Interviewer: The target is a bacterial DUF3630 family protein: MNIYQVRLDKEAVSLAIRGDIDVDRFDDFAEPLAVALDCRVLERQWGADRHQWLLDFEGCRLWLNFEFYGDVAWLASDREEDLEVLEFLASLLKPLIREEQP

The starting binder is an antibody Fv: VH: EVQLVESGGGLVQPGGSLRLSCAASGFTFSEYGYNWVRQAPGKGLEWVGEIHLILGFVTTHYAESVKGRFTISRDDSKNSLYLQMNSLKTEDTAVYYCARDPHRYSGSRLSSVGEAPWGQGTTVTVSS VL: DIVMTQTPLSLSVTPGQPASISCKSSQSLESKGMPIRLNWVLQKPGQSPQRLIYEASKRASGVPDRFSGSGSGTDFTLKISRVEAEDVGVYYCMQDKKPKTFGQGTKLEIK

The predicted pose of the binder on its target:
Amino acid sequence: MNIYQVRLDKEAVSLAIRGDIDVDRFDDFAEPLAVALDCRVLERQWGADRHQWLLDFEGCRLWLNFEFYGDVAWLASDREEDLEVLEFLASLLKPLIREEQP
Amino acid sequence: EVQLVESGGGLVQPGGSLRLSCAASGFTFSEYGYNWVRQAPGKGLEWVGEIHLILGFVTTHYAESVKGRFTISRDDSKNSLYLQMNSLKTEDTAVYYCARDPHRYSGSRLSSVGEAPWGQGTTVTVSS
Amino acid sequence: DIVMTQTPLSLSVTPGQPASISCKSSQSLESKGMPIRLNWVLQKPGQSPQRLIYEASKRASGVPDRFSGSGSGTDFTLKISRVEAEDVGVYYCMQDKKPKTFGQGTKLEIK
């Protein structure tokens, strides 16, 4: 799992994660990510246009999304109060950020 | 209603540069990615590259034939897409189309598959 | 890059008769549980391209039901059950896994 950037979008209540993500092997990215975030994986769904995994962080339910077209995954919540959880999770990922080579 | 209009085509010498523009209207520009596709005279379609904006991240990808010479950019405040073409070759002679990616992105919402409108094209001729 | 190979490259059809176009990819377009990233695009004479089929078999909005797509893995087919005069043009298959690539095109003409 290689992560290059992490960005919190407060208006979207989403934590964006740019990295090396292969849509055909999404597990190779998402499983180590869930471990790094201390999250349990509750559901693994494959929609028409994306992977969508339901994660649980200490009772907080977050959707991990990835679309076919990008190199960005994002954790999303419908609840503004979960923004503090996303801020904490961002802090767990920051030490893992790597420099991207050409 | 939904409209993409290319401009900036013309005649240029080999080794020259040219910048194409694609003006968008009738939809929320920032919710989509975009493609450049070209068609040489009497030939088929060739994908040139793409640009996406997801939660503040800009991602670009290019066909191997143009990598390092062409740069795709977007200005969401002007609803405009650009193709900067450098070190042009005669093989780059084509009609250039911009096309909206069919997938709509808006923050935490699920994407949807919709229409993939194309512009009318602009002609680039690379010749001495 | 994924190479897309179409056959035939030219097709001449009597109105009302069926037509069939084959597209083969150099590697599988399937992903576990995900949509097949295969599209069909039509360019009518003097017009910009338009998408007919996405996800191998789904018709785009406004596309007549005489158009159908099928296939899996590396082998895909576009069928027109009854060709009409307005169907004249060049048909491309296109994969939109990365990087995106088009087939060479199949020119459909009316006899």

Where is the site?

Designer: Numbering sequentially along each chain, it covers target strands bearing Ala16, Arg50 and Trp74, and loops around Asp24, Ala48 and Tyr69. Nothing is measured in a lab: every structure is predicted, and every effect is judged from the computed interface.

Interviewer: Does heavy Leu110Asn, in CDR-H3, do anything to binding?

Designer: The starting antibody cannot be placed reliably, so the leucine's contacts are unknown. The edit strengthens predicted binding, and this design becomes the template, the best so far, on which edits are made and judged. The asparagine only grazes target Arg50, which does not explain the gain.

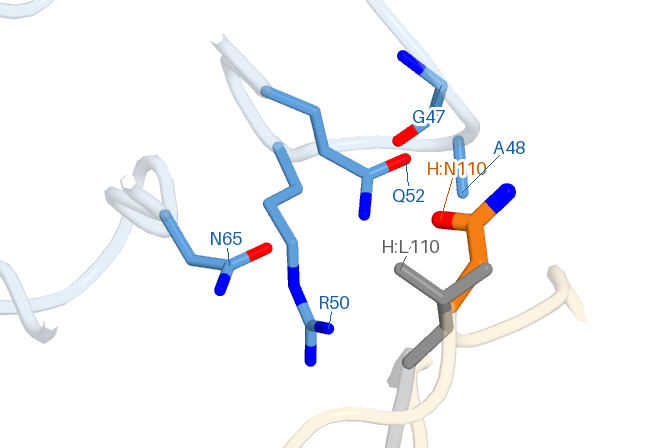
Heavy Leu110Asn, with the old side chain gray, the new one orange, and target residues including Ala48 and Arg50 blue. Here and below, any dashes link polar atoms that lie close in one sampled model; only those that persist from model to model count as bonds in the text.

Interviewer: Light Lys98, in CDR-L3, forms a salt bridge with target Asp24. Is Lys98Arg a stronger binder?

Designer: No, it is predicted to bind about as well, so the template stays. Arginine pairs with target Asp71 and hydrogen-bonds to the backbone of target Tyr69, apparently an even trade.

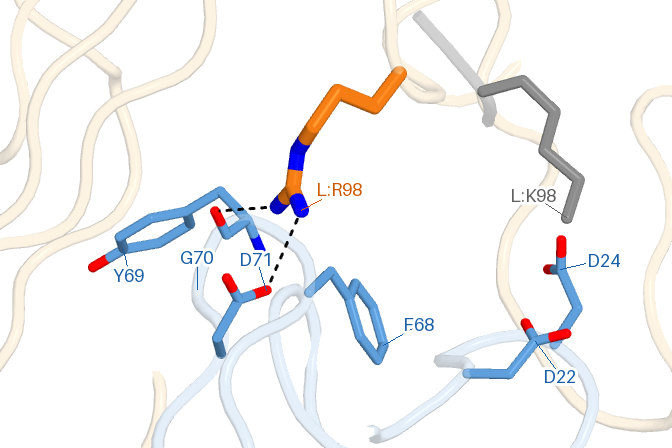
Light Lys98Arg with target Asp24, Tyr69 and Asp71.

Interviewer: Heavy Arg104, in CDR-H3, brushes target Glu67. Does Arg104His improve on the template?

Designer: No, modelled binding is on a par, and arginine stays. Histidine just reaches target Arg50. Two hydrogen bonds appear elsewhere in the loop, but this side chain seems peripheral.

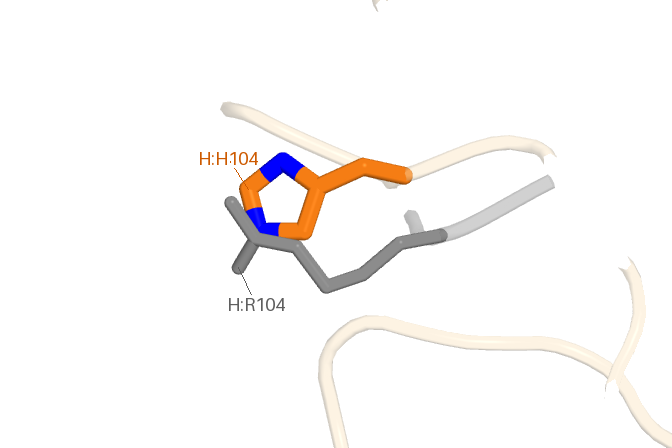
Heavy Arg104His, with no target residue near enough to draw.

Interviewer: Heavy Ser111, in CDR-H3, skims target Ala48, Arg50 and Glu67. Would binding get stronger with Ser111Thr?

Designer: No, it is expected to stay about the same, so serine remains. Threonine hydrogen-bonds to the backbone of target Ala48 and rests against target Arg50, suggesting room for an extra methyl but little reward.

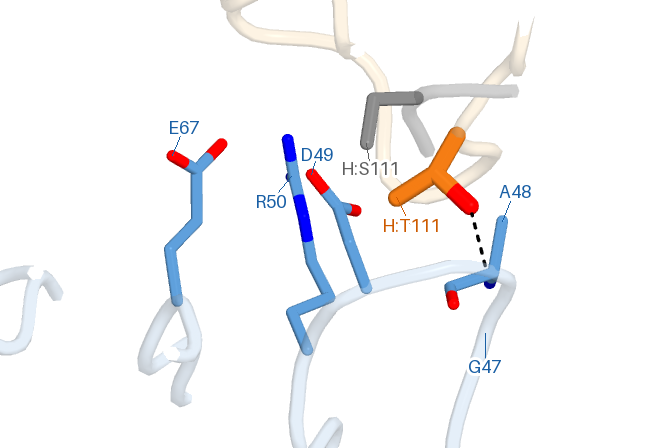
Heavy Ser111Thr with target Ala48, Asp49 and Arg50.

Interviewer: Heavy Tyr105, also in CDR-H3, has marginal contact with target Glu67 and Tyr69. Is Tyr105Phe bad news?

Designer: No, it is good news for predicted binding, and it joins the template. Phenylalanine settles against target Glu67 and Trp74. The ring probably fits better without a hydroxyl that needs space and a polar partner.

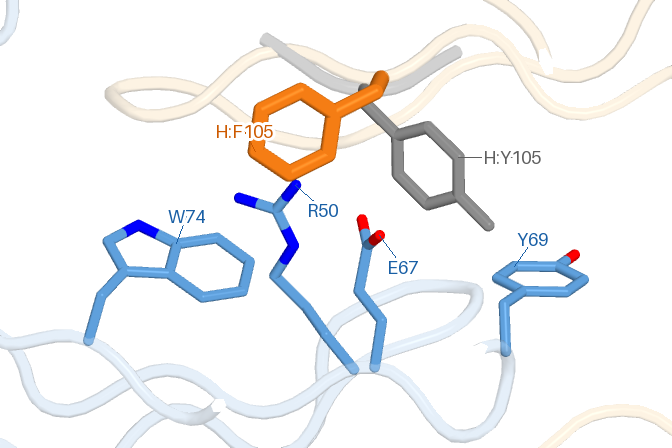
Heavy Tyr105Phe with target Glu67, Tyr69 and Trp74.

Interviewer: Light Pro35, in CDR-L1, lies against target Ala48. Does Pro35Ala make the binder less sticky?

Designer: No, it is predicted to be stickier, and this is the new template. Alanine keeps that contact and adds a hydrogen bond between the two backbones. Proline lacks a backbone NH, so gaining that donor is a plausible reason.

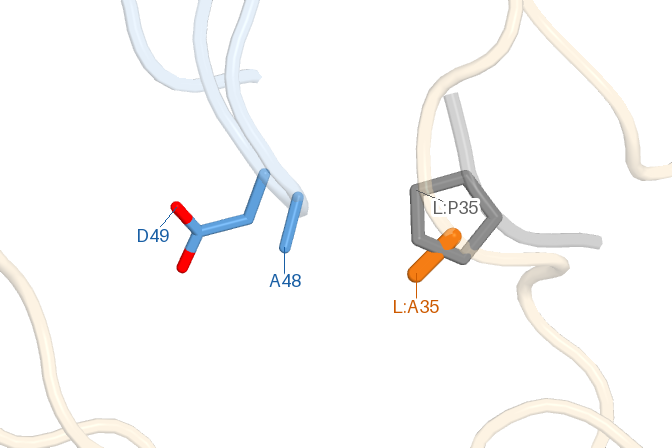
Light Pro35Ala with target Ala48 and Asp49.

Interviewer: Next door, light Met34 nestles among target Val23, Trp46, Ala48, Arg50 and His51. Does Met34Val affect binding at all?

Designer: Yes, it greatly weakens predicted binding, so methionine stays. Valine reaches only target Val23 and Phe68, and contacts shift in both antibody chains. A short, branched side chain probably cannot fill the space that flexible methionine occupies.

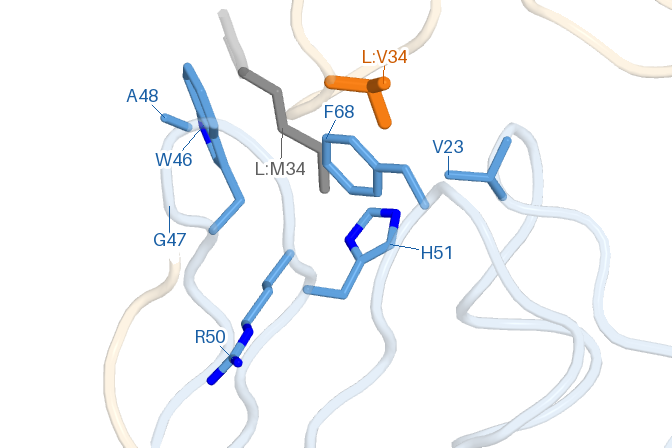
Light Met34Val with target Val23, Trp46, His51 and Phe68.

Interviewer: Light Arg37, in CDR-L1, leans on target Phe68. Does Arg37Tyr give a stronger binder?

Designer: No, a weaker one in the prediction, and arginine is kept. Tyrosine still meets target Phe68, while several heavy chain contacts are exchanged for others. The rigid ring may shift the fit, but the contacts give no clear cause.

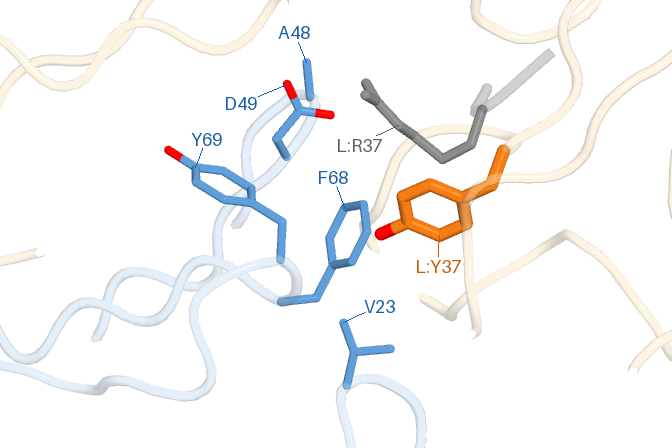
Light Arg37Tyr with target Asp49, Phe68 and Tyr69.

Interviewer: Heavy Arg109, in CDR-H3, lies on target Trp63, and its backbone hydrogen-bonds to target Gln52. Is binding improved with Arg109Phe?

Designer: No, computed binding is level with the template, which stands. The ring contacts target Trp63, Ala76, Ser77 and Asp78, but the backbone bond goes. Gains and losses, here and elsewhere, may cancel.

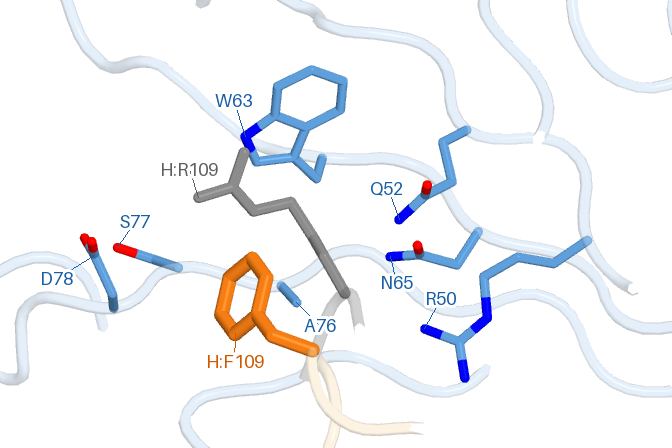
Heavy Arg109Phe with target Gln52, Trp63 and Ala76.

Interviewer: Heavy Phe57, in CDR-H2, covers target Gln5, Val6, Arg7, Ala16, Arg18 and Val72. Would Phe57Tyr strengthen binding?

Designer: No, it is expected to weaken instead, so phenylalanine stays. Tyrosine loses target Val6, and heavy Leu55 loses target Asp9. The added hydroxyl may disturb a close fit against the strands.

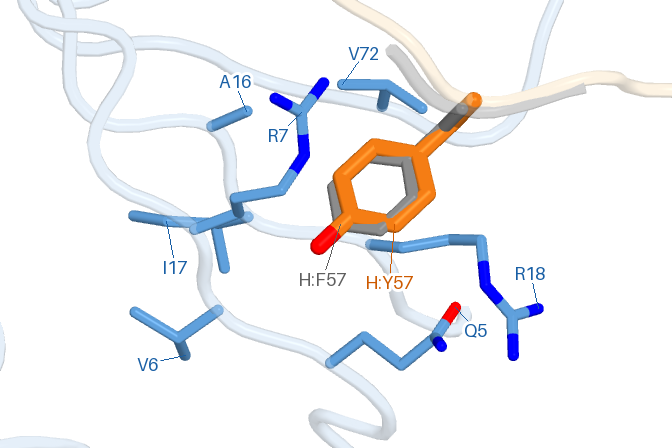
Heavy Phe57Tyr with target Val6, Ala16 and Val72.

Interviewer: In the current template, heavy Ser111 hydrogen-bonds to target Asp49. Is Ser111Phe bad news for binding?

Designer: Yes, the prediction says so, and serine is retained. Phenylalanine touches target Asp49 but cannot make that bond. Since threonine is tolerated in an earlier template, a small hydroxyl-bearing residue probably suits this charged spot better than a bulky ring.

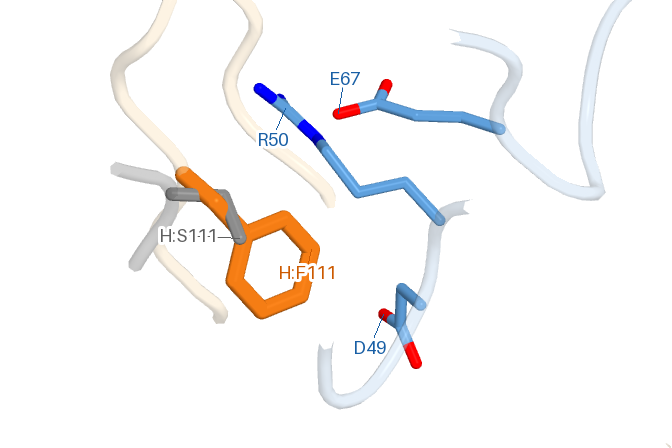
Heavy Ser111Phe with target Asp49, Arg50 and Glu67.

Interviewer: Light Lys32, in CDR-L1, contacts target His51, and its backbone hydrogen-bonds to target Trp46. Is the binder less sticky with Lys32Asp?

Designer: No, it is modelled as about equally sticky, and the template is unchanged. Aspartate simply rests against target Trp46, so the sign of the charge seems to matter little here.

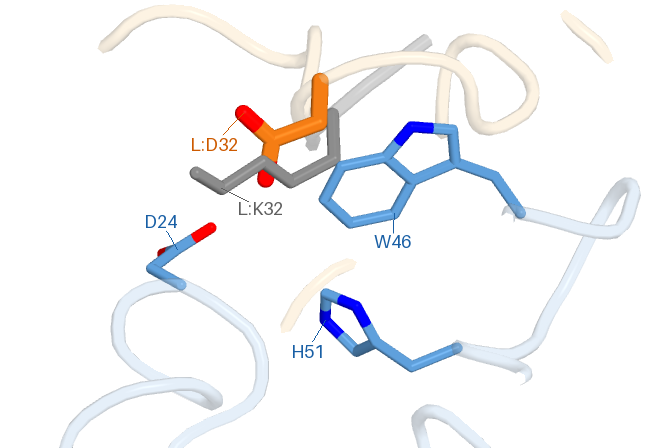
Light Lys32Asp with target Asp24, Trp46 and His51.

Interviewer: Back to heavy Phe57, spread across the target strands around Val6, Ala16 and Val72. Does Phe57Trp change binding?

Designer: Yes, it weakens predicted binding and is left out. As with tyrosine, the contact with target Val6 disappears, and heavy Leu55 parts from target Asp9. Both replacements are larger and add a polar group, which this patch appears to accommodate poorly.

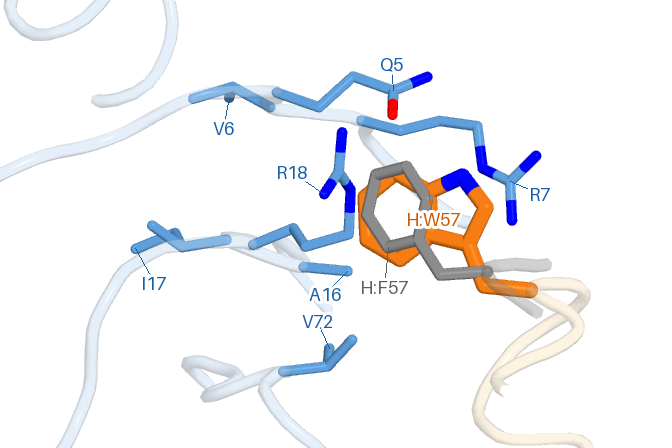
Heavy Phe57Trp with target Val6, Arg7 and Arg18.

Interviewer: Light Ser31, in CDR-L1, hydrogen-bonds to target Asp24. Is the Ser31Asp design a stronger binder?

Designer: No, it is computed to be weaker, so serine stays. The edit replaces that bond with a negative charge close to target Asp24, and the two carboxylates likely repel.

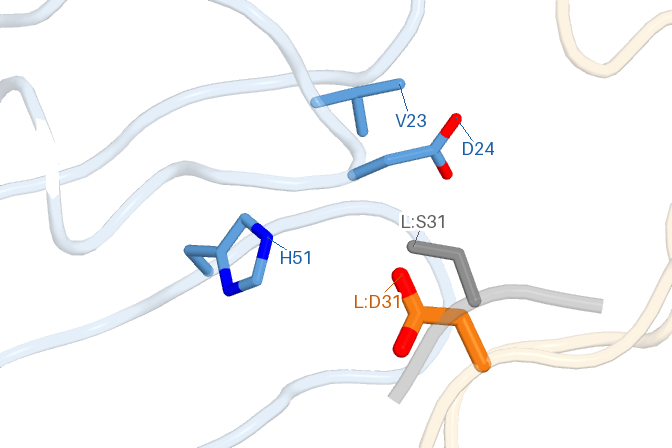
Light Ser31Asp with target Val23, Asp24 and His51.

Interviewer: Heavy Phe105 sits against target Glu67 and Trp74. Does Phe105Tyr improve on the template?

Designer: No, predicted binding declines, and phenylalanine remains. Tyrosine only brushes target Glu67 and Tyr69, and heavy chain hydrogen bonds to target Arg50, Tyr69 and Asp71 vanish. This agrees with the opposite edit: the hydroxyl seems to keep the ring from seating.

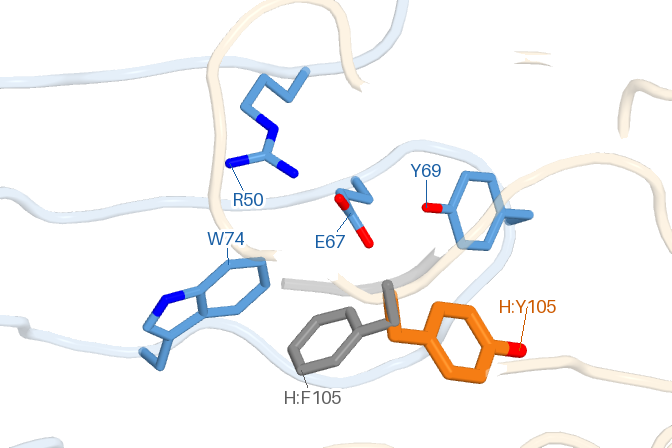
Heavy Phe105Tyr with target Glu67, Tyr69 and Trp74.

Interviewer: Which design ranks best overall?

Designer: The one carrying heavy Leu110Asn, heavy Tyr105Phe and light Pro35Ala. It ranks far above the start, with a confidently predicted interface: VH: EVQLVESGGGLVQPGGSLRLSCAASGFTFSEYGYNWVRQAPGKGLEWVGEIHLILGFVTTHYAESVKGRFTISRDDSKNSLYLQMNSLKTEDTAVYYCARDPHRFSGSRNSSVGEAPWGQGTTVTVSS VL: DIVMTQTPLSLSVTPGQPASISCKSSQSLESKGMAIRLNWVLQKPGQSPQRLIYEASKRASGVPDRFSGSGSGTDFTLKISRVEAEDVGVYYCMQDKKPKTFGQGTKLEIK

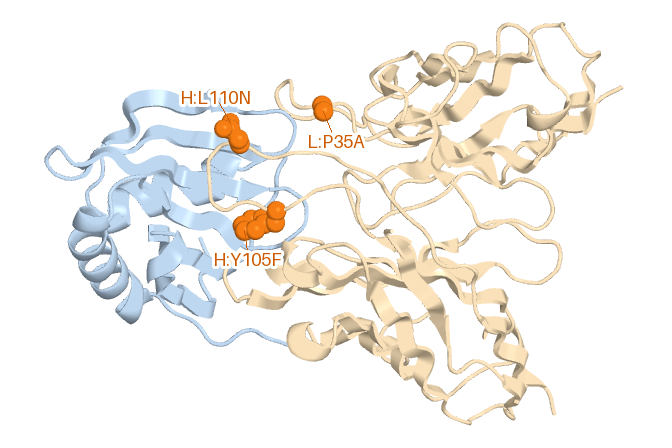
The whole complex, with the target pale blue, the binder pale orange, and heavy Asn110, heavy Phe105 and light Ala35 as orange spheres.

Interviewer: What does this target want from a binder?

Designer: The predictions favor closely fitted nonpolar side chains: heavy Phe57 on the target strands, heavy Phe105 against target Trp74, and the long light Met34 among target Val23, Trp46 and His51. Heavy Ile54 and Leu55 extend that packing, though no edit tests them.

They also favor polar groups free to hydrogen-bond: the backbone of light Ala35 at target Ala48, and the small hydroxyl side chains of light Ser31 and heavy Ser111 at target Asp24 and Asp49. The CDR-H3 backbone bonds to target Arg50, Gln52 and Trp74, while light Lys97 and Lys98 pair with target Asp24 and Asp22. Asparagine is preferred to leucine at heavy 110, for unclear reasons.

The predictions argue against tyrosine or tryptophan at heavy 57, tyrosine at heavy 105 or light 37, a bulky ring at heavy 111, proline at light 35, an acid at light 31 and, above all, shortening light Met34 to valine.